# Fitting a nanobody to a YolD-like protein

The surface this nanobody covers belongs to a YolD-like family protein from Sporosarcina. It comprises a helix bearing both greasy and acidic side chains, a neighbouring strand and loop, and a short hydrophobic stretch near the end of the chain.

Target sequence: MRAVPKPKVTKSYVAPPKLEEHDFVEIGEKIAESLEYGTEVEITIFFEKKHESFTGVIREADAQVGQLTLFTDAFNSMKINIMSIVGIK

Starting nanobody: QVQLVESGGGLVQVGGSLRLSCVVSGSLFSRSLLGWYRQAPGKRREMVADIFFGVVKLYAGSVKGRFTISRDNAKKTSYLQMNNVKPEDTGVYYCRLLYGDDYWGQGTQVTVSS

Computed backbone of the complex, before any changes:
């Protein structure tokens, strides 16, 4: 009796983007601009193997917990984990 | 394993300057949030300054305009430049690295005398 080869398990996931030093600094410059001048940004996070993007103004940063507060409009905001940020434009 | 080693603490006169350094060993330096915290006797540890994404700098209101946080990526070192120091700046200063978990140095004493 011949054993049937098991099929290769192929995991469908998106690997986190590898950030170069200049990409890292560019993200920081956009964060600082939004915090200081209230410019609108689109933040991309990588969380649970997925990319998600959110648009708004960064009004606050809480370094103790490592979070930013992004105001998506005058009455709505969300917390963004700084370590999850992989892009900004 | 990440290790943080502070140096540069000591005695400084009111109005003087002092520069603290924190050397980070390990591979977490570039993406990490780096910070300086302090604790005076009988008080809770409080944030002094943080730097993340290389260029975003945050300061406690009590030190804004007097202290500057910076980093040197080649040396994997965080700096706290303390200018125009006041008696209330006395305390143990801790280097912090946040990357998922917190990592702390052993602390360096800063004493401001008149």
């Amino acid at each position: 009796m011949r054993a049937v080869p098991k099929p290769k398990v192929t995991k469908s996931y998106v690997a986190p983007p590898k950030l170069e030093e200049h990409d890292f600094v560019e993200i920081g410059e956009k964060i600082a601009e939004s915090l200081e001048y209230g410019t609108e940004v689109e933040i991309t996070i990588f969380f649970e193997k997925k990319h998600e993007s959110f648009t708004g103004v960064i009004r606050e940063a809480d370094a103790q917990v490592g979070q930013l507060t992004l105001f998506t409009d005058a009455f709505n905001s969300m917390k963004i984990n700084i370590m999850s940020i992989v892009g900004i434009k | 394993q990440v290790q943080l080693v502070e140096s540069g603490g000591g005695l400084v006169q009111v109005g003087g300057s002092l520069r603290l350094s924190c050397v980070v060993s390990g591979s977490l330096f570039s993406r990490s949030l780096l910070g300086w915290y302090r604790q005076a006797p009988g008080k809770r540890r409080e944030m002094v300054a943080d730097i993340f994404f290389g260029v975003v700098k945050l300061y406690a209101g009590s030190v804004k305009g007097r202290f500057t946080i910076s980093r040197d990526n080649a040396k994997k070192t965080s700096y706290l430049q303390m200018n125009n120091v006041k008696p209330e700046d006395t305390g143990v200063y801790y280097c912090r690295l946040l990357y998922g978990d917190d990592y702390w140095g052993q602390g360096t004493q800063v004493t401001v005398s008149s």

All structures and binding effects here are computed predictions; none comes from the laboratory. Numbering runs sequentially along each chain, not by an antibody scheme. Mutations are always in the binder, and each mutant faces the incumbent, the best design so far.

## F52S/F53L

In the binder's CDR2, Phe52 rests against target Ile31, Ala61, Leu68 and Ile82, while Phe53 meets target Phe24, Ile27, Gly28, Ile31, Ile82 and Ile85. Would a mutant with serine and leucine here outcompete the starting design?

No, it is predicted to lose badly. It finds no reliable placement on the target, so new contacts cannot be read. Removing both rings probably leaves a hydrophobic patch unfilled, though we cannot divide the blame.

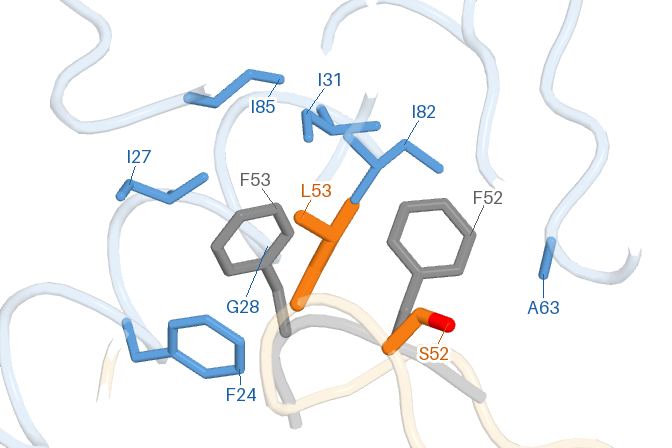
F52S/F53L near target Phe24, Ile31 and Ile82, with old side chains in gray, new ones in orange and target residues in blue. In every panel, a dashed line is a polar contact in that particular model; the discussion ignores those that don't recur across predictions.

## R31M/F52L

Binder Arg31, in CDR1, lies against target Phe24 and hydrogen-bonds to the target backbone at Ile85. Does methionine here, with leucine replacing the well-surrounded Phe52, improve recognition?

No, predicted recognition worsens. Met31 keeps target Phe24 but lacks the hydrogen bond, Leu52 reaches only target Ile82, and binder Val55 leaves target Glu29. Either the missing bond or the smaller hydrophobic side chain could be responsible.

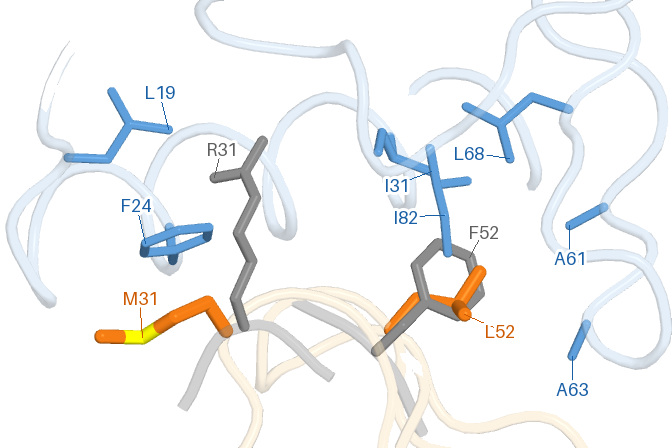
R31M/F52L with target Phe24, Ile31, Ala61, Leu68 and Ile82.

## G54F

Binder Gly54, in CDR2, has no side chain and only grazes target Phe24. Which way does binding move if it becomes phenylalanine?

Upward: predicted binding improves, and this mutant becomes the incumbent. The ring settles against Glu21 and Val25, a turn apart on the target's helix. It probably helps by burying surface that glycine cannot reach.

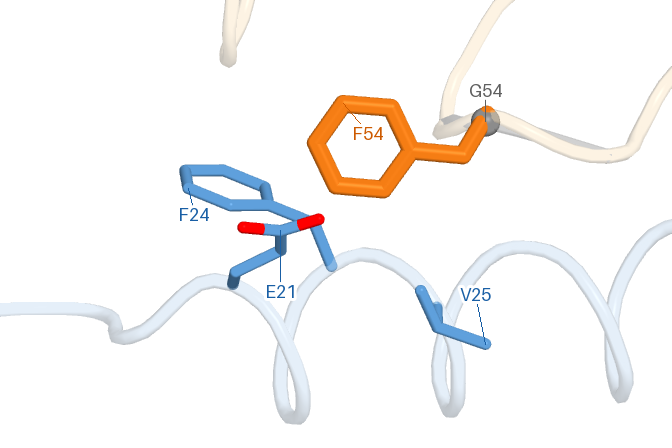
G54F beside target Glu21, Phe24 and Val25.

## R96M/G100L

In the binder's CDR3, Arg96 hydrogen-bonds to the backbone of target Ala63 and Gln64 and leans on that glutamine. Gly100 has no lasting contact. Would methionine and leucine at these positions beat the incumbent?

No, the mutant is expected to lose. Neither new residue holds on to the target, and binder Tyr37 loses target Gln64. Methionine cannot donate arginine's hydrogen bonds, a likely cost, although Leu100 may contribute.

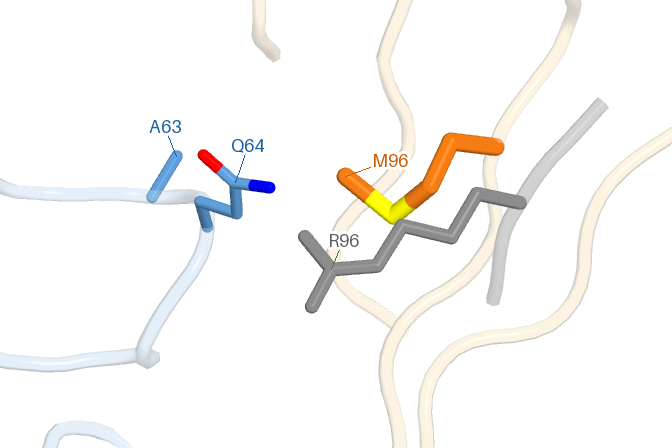
R96M beside target Ala63 and Gln64.

## L58E/D101G

Binder Leu58, in CDR2, touches Ala61 on a target strand, while Asp101, in CDR3, has no regular partner on the target. Does changing them to glutamate and glycine improve recognition?

No, modelled recognition worsens sharply. Glu58 only skims target Ala61, Asp62 and Ala63, and binder Phe52 loses target Ile31. A negative charge near the target's Asp62 may be unwelcome, and glycine may loosen CDR3.

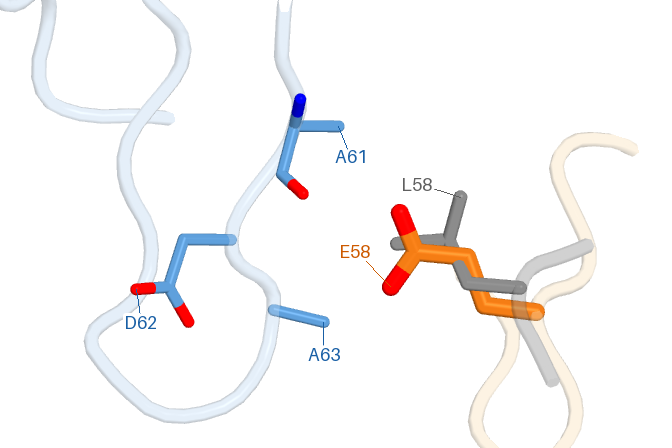
L58E near target Ala61, Asp62 and Ala63.

## L58E

Now take the glutamate alone, replacing the binder leucine that covers target Ala61. In which direction does binding go?

Downward: predicted binding deteriorates. Glu58 still meets target Ala61 and binder Arg31 gains target Met83, but binder Tyr37 loses target Gln64. This spot seems to suit a nonpolar side chain better than an acid. The milder loss also suggests that D101G added harm in the previous mutant.

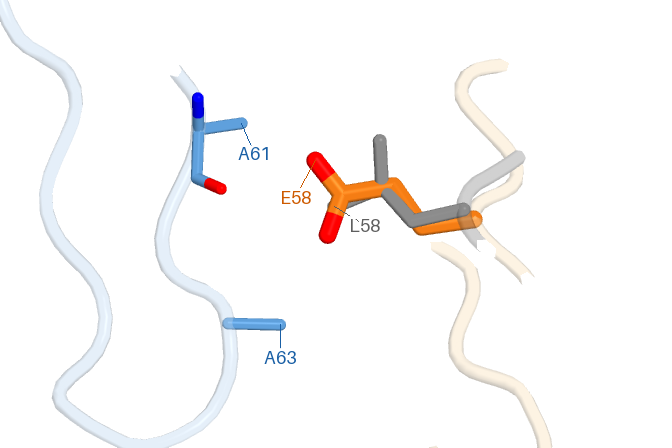
L58E with target Ala61 and Ala63.

## S30V/F52Y

Binder Ser30, in CDR1, makes no stable contact, while Phe52 now sits among target Ile31, Leu68 and Ile82. Would valine at 30 and tyrosine at 52 outcompete the incumbent?

No, the prediction is a heavy loss, with no dependable bound arrangement. Tyrosine's hydroxyl may be hard to accommodate among those greasy side chains, but Val30 cannot be cleared.

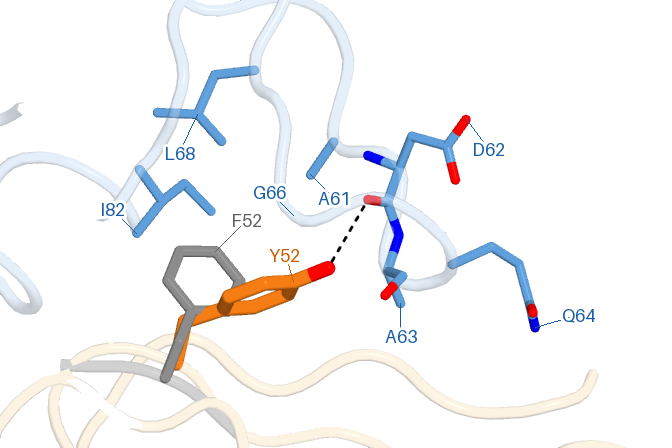
F52Y near target Ala61, Ala63, Leu68 and Ile82.

## S30D/L98I

Binder Leu98, in CDR3, brushes target residues Ala63 through Gly66 and Met83. Does isoleucine here, with aspartate replacing the unengaged Ser30, give better recognition?

No, computed recognition declines. Ile98 engages target Gln64 and binder Leu33 gains target Ile82, while Asp30 finds no partner. Binder Arg96 loses its hydrogen bond to target Ala63, which may outweigh the added contacts.

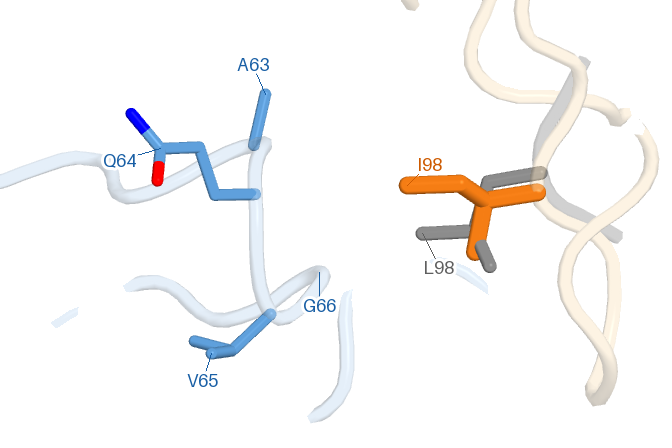
L98I beside target Ala63, Gln64, Val65 and Gly66.

## F54Y/R96L

Binder Phe54 covers target Glu21 and Val25, and Arg96 bonds to the target backbone at Ala63 and Gln64. Where does binding go with tyrosine and leucine in their places?

Down, the prediction says. Tyr54 keeps its neighbours and adds target Phe24, and binder Arg31 gains target Met83, but Leu96 makes no lasting contact. As with methionine, losing arginine's hydrogen bonds is the likelier cause.

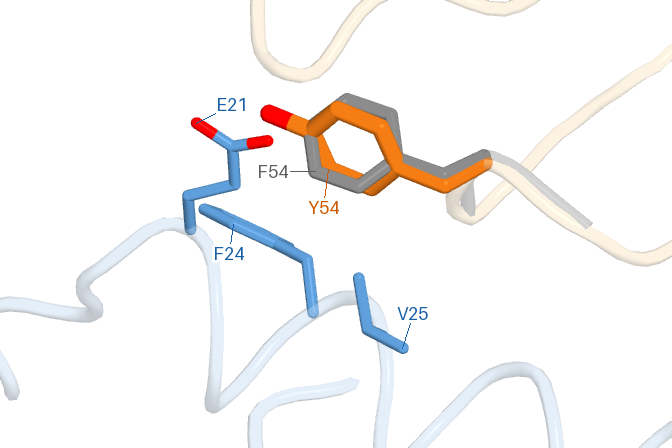
F54Y with target Glu21, Phe24 and Val25.

## F54G/V56I

Binder Val56, in CDR2, fits against target Gly28 and Ile31. Suppose it grows to isoleucine while Phe54, over target Glu21 and Val25, reverts to glycine. Would this displace the incumbent?

No, it is predicted to fall far behind, and its placement becomes uncertain. The reversion gives up an earlier gain, yet the starting design docked with Gly54, so crowding by Ile56 may add to the damage.

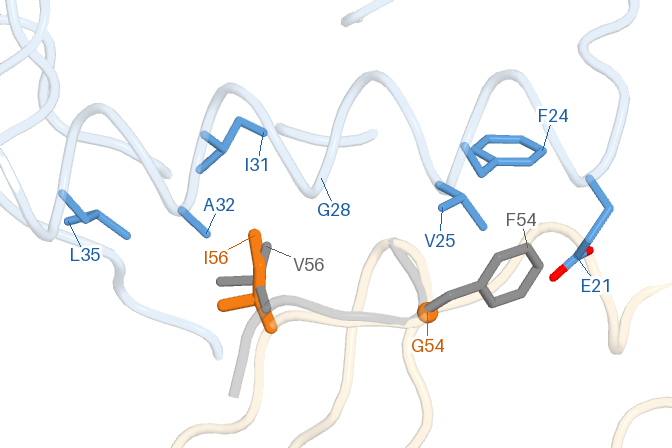
F54G/V56I near target Glu21, Val25, Gly28 and Ile31.

## K57T

Binder Lys57 lies in CDR2 without a persistent hold on the target. Does threonine improve recognition?

No, predicted recognition is essentially unaffected, and the incumbent stays. Thr57 is equally unengaged, which probably explains the indifference.

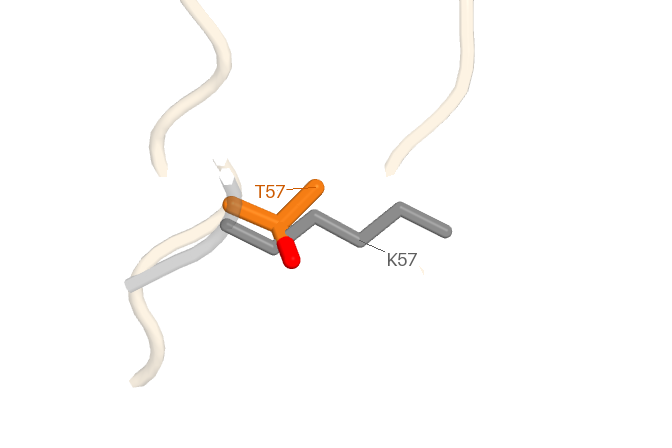
K57T, with no target residue close enough to be drawn.

## R31L/L33M

In the incumbent's CDR1, Arg31 touches target Phe24 and Leu33 touches target Ala63. Which way does binding shift with leucine at 31 and methionine at 33?

Downward: modelled binding weakens. Both contacts survive and Met33 adds target Ile82, so the contacts do not explain the loss. Both mutants lacking Arg31 have lost, but neither isolates it.

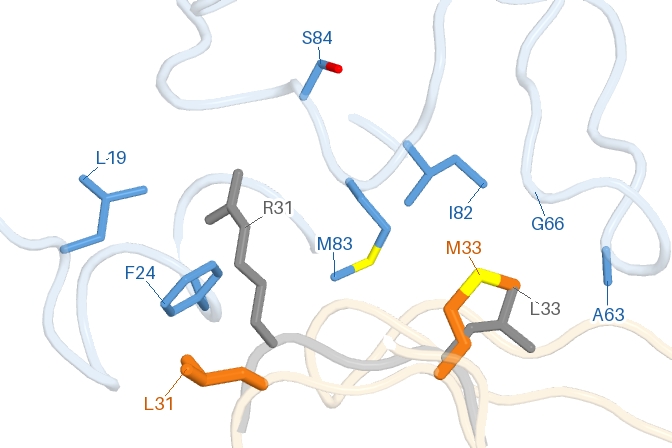
R31L/L33M with target Phe24, Ala63 and Ile82.

## D50E

Binder Asp50, in CDR2, sits against target Ala63. Glutamate keeps the charge and adds one methylene. Would that outcompete the incumbent?

No, it is expected to lose. Glu50 still touches target Ala63, so the contacts offer no explanation. Perhaps the longer side chain fits less comfortably.

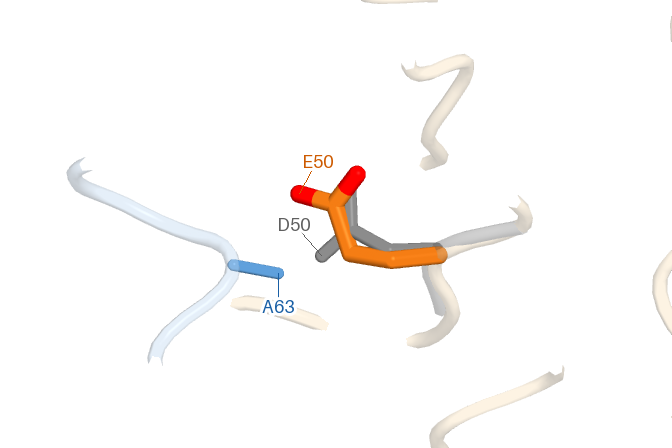
D50E beside target Ala63.

## L33I/G100D

Binder Leu33 meets target Ala63, and Gly100 has no stable contact. Do isoleucine and aspartate, respectively, improve recognition?

Yes, predicted recognition improves, and both join G54F in the incumbent. Ile33 keeps target Ala63 and adds Ile82 and Met83. Binder Ser30 gains target Phe24, and binder Phe52 gains target Ala63. Because Asp100 remains unengaged, a better hydrophobic fit for isoleucine is the plausible reason, though it is not tested alone.

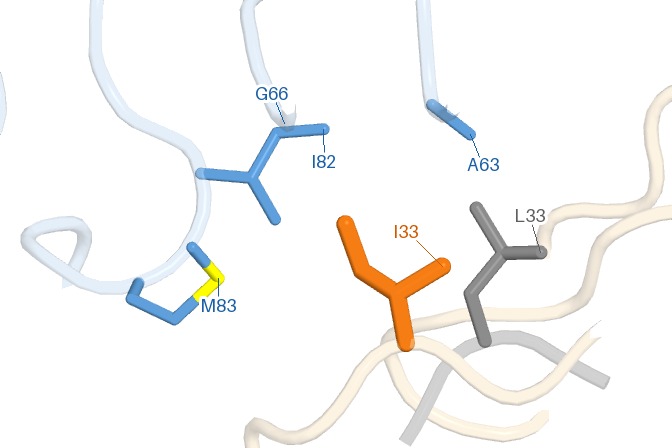
L33I with target Ala63, Gly66, Ile82 and Met83.

## F53Y/D100T

Binder Phe53 nestles among target Phe24, Ile27, Gly28, Ile31, Ile82 and Ile85, while Asp100 has no partner. How does binding move with tyrosine at 53 and threonine at 100?

Upward: computed binding improves, and both mutations are carried forward. Tyr53 gives up target Ile85, keeps the rest and hydrogen-bonds to the target backbone at Ile82. Thr100 reaches target Val9. Either gain might offset the losses elsewhere: binder Ile33 and Phe52 leave target Ala63, and Phe52 also leaves target Leu68.

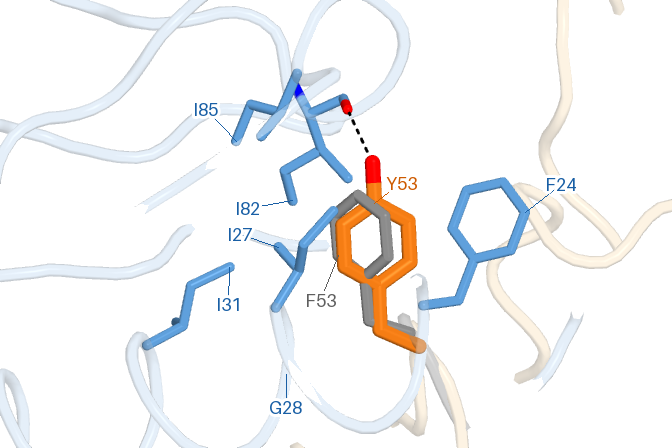
F53Y among target Phe24, Ile27, Gly28, Ile31, Ile82 and Ile85.

## Y53F/L58E

Binder Tyr53 now bonds to target Ile82 from its hydrophobic seat, and Leu58 still covers target Ala61. Would phenylalanine at 53 with glutamate at 58 beat this incumbent?

No, it is predicted to lose. Phe53 drops the hydrogen bond and trades target Gly28 for Ile85. Glu58 keeps target Ala61 and bonds to the target backbone at Ala63, a residue that binder Ile33 and Phe52 also regain. However, binder Tyr37 and Arg96 stop leaning on target Gln64. Given its history, the glutamate is a likely culprit.

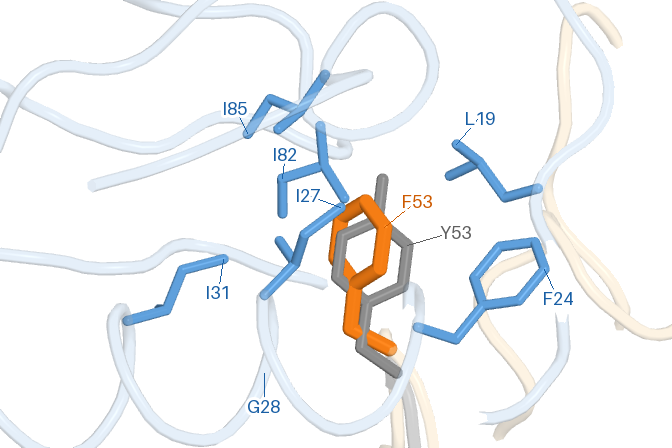
Y53F near target Phe24, Ile27, Ile31, Ile82 and Ile85.

## L58I/L98S

Binder Leu58 rests on target Ala61, while Leu98 lightly brushes target Lys6, Ala63 through Gly66, and Met83. Does the change to isoleucine and serine improve recognition?

No, predicted recognition is far worse. Ile58 keeps target Ala61, and Ser98 grazes only target Met83. Binder Phe52 and Arg96 regain target Ala63, but Ser30 loses target Phe24 and Arg31 loses its backbone hydrogen bonds to target Met83 and Ile85. Leucine's bulk at 98 may help position CDR1, although Ile58 could share the blame.

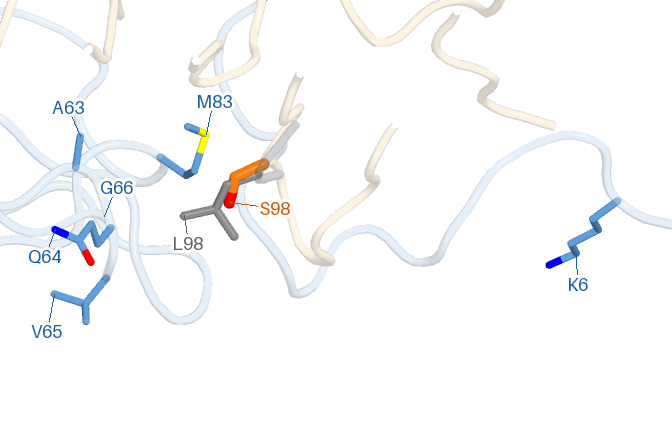
L98S near target Lys6, Gln64, Val65 and Met83.

## L58E with Tyr53 retained

Consider glutamate replacing binder Leu58 over target Ala61, with the incumbent otherwise intact. Which direction does binding take?

Steeply downward, by prediction. Glu58 again touches target Ala61 and bonds to the backbone of target Ala63. Binder Ile33 and Phe52 recover contacts, but Tyr37 and Arg96 no longer rest on target Gln64, and Tyr53 leaves target Gly28. The acid may pull the interface out of register. Notice that Y53F/L58E suffers less, so tyrosine's advantage at 53 cannot be assumed in every setting.

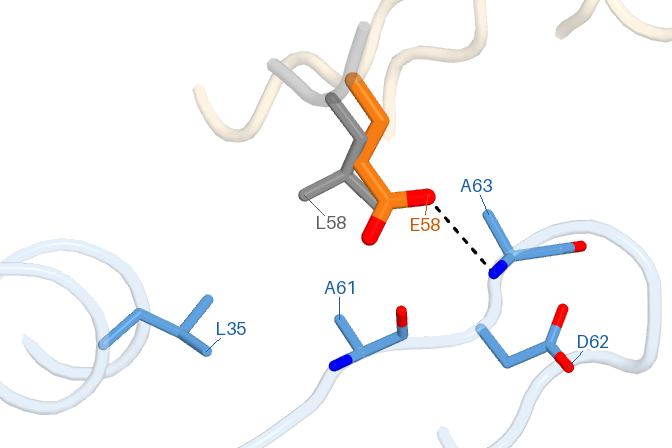
L58E with target Leu35, Ala61, Asp62 and Ala63.

## L33I/F53Y/G54F/G100T

The best design overall carries these four mutations. It is predicted to bind far better than the starting nanobody, with a confidently modelled interface.

Final sequence: QVQLVESGGGLVQVGGSLRLSCVVSGSLFSRSILGWYRQAPGKRREMVADIFYFVVKLYAGSVKGRFTISRDNAKKTSYLQMNNVKPEDTGVYYCRLLYTDDYWGQGTQVTVSS

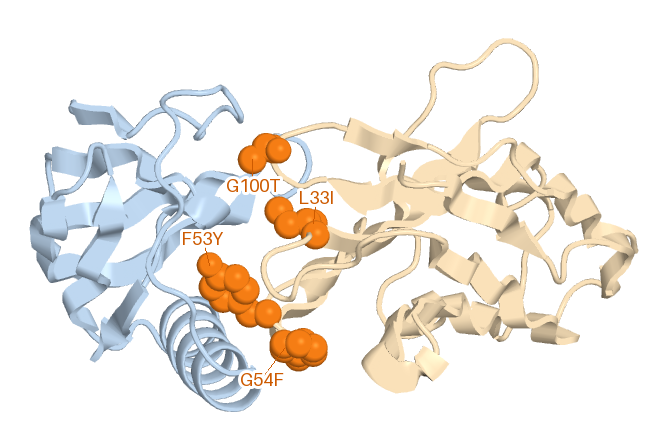
The final complex, with the target in pale blue, the binder in pale orange and the side chains of L33I/F53Y/G54F/G100T as orange spheres.

So what does this target want? The predictions favor an aromatic run in the binder's CDR2: phenylalanine at 52 against target Ile31 and Ile82, tyrosine or phenylalanine at 53 between the target's helix and Ile82, and phenylalanine at 54 over target Glu21, Phe24 and Val25. Only the gain at 54 is isolated. Isoleucine at 33, against target Ile82 and Met83, and threonine at 100, against target Val9, each arrive with a companion mutation.

Around that core, the predictions favor binder arginines at 31 and 96 to bond with the target's backbone, aspartate at 50, valine at 56, and leucines at 58 and 98. They disfavor glutamate at 50 or 58 even as single mutations. On the evidence of paired mutations, they also argue against shrinking the aromatic rings, adding a hydroxyl at 52, replacing either arginine with a nonpolar residue, or putting glycine at 101.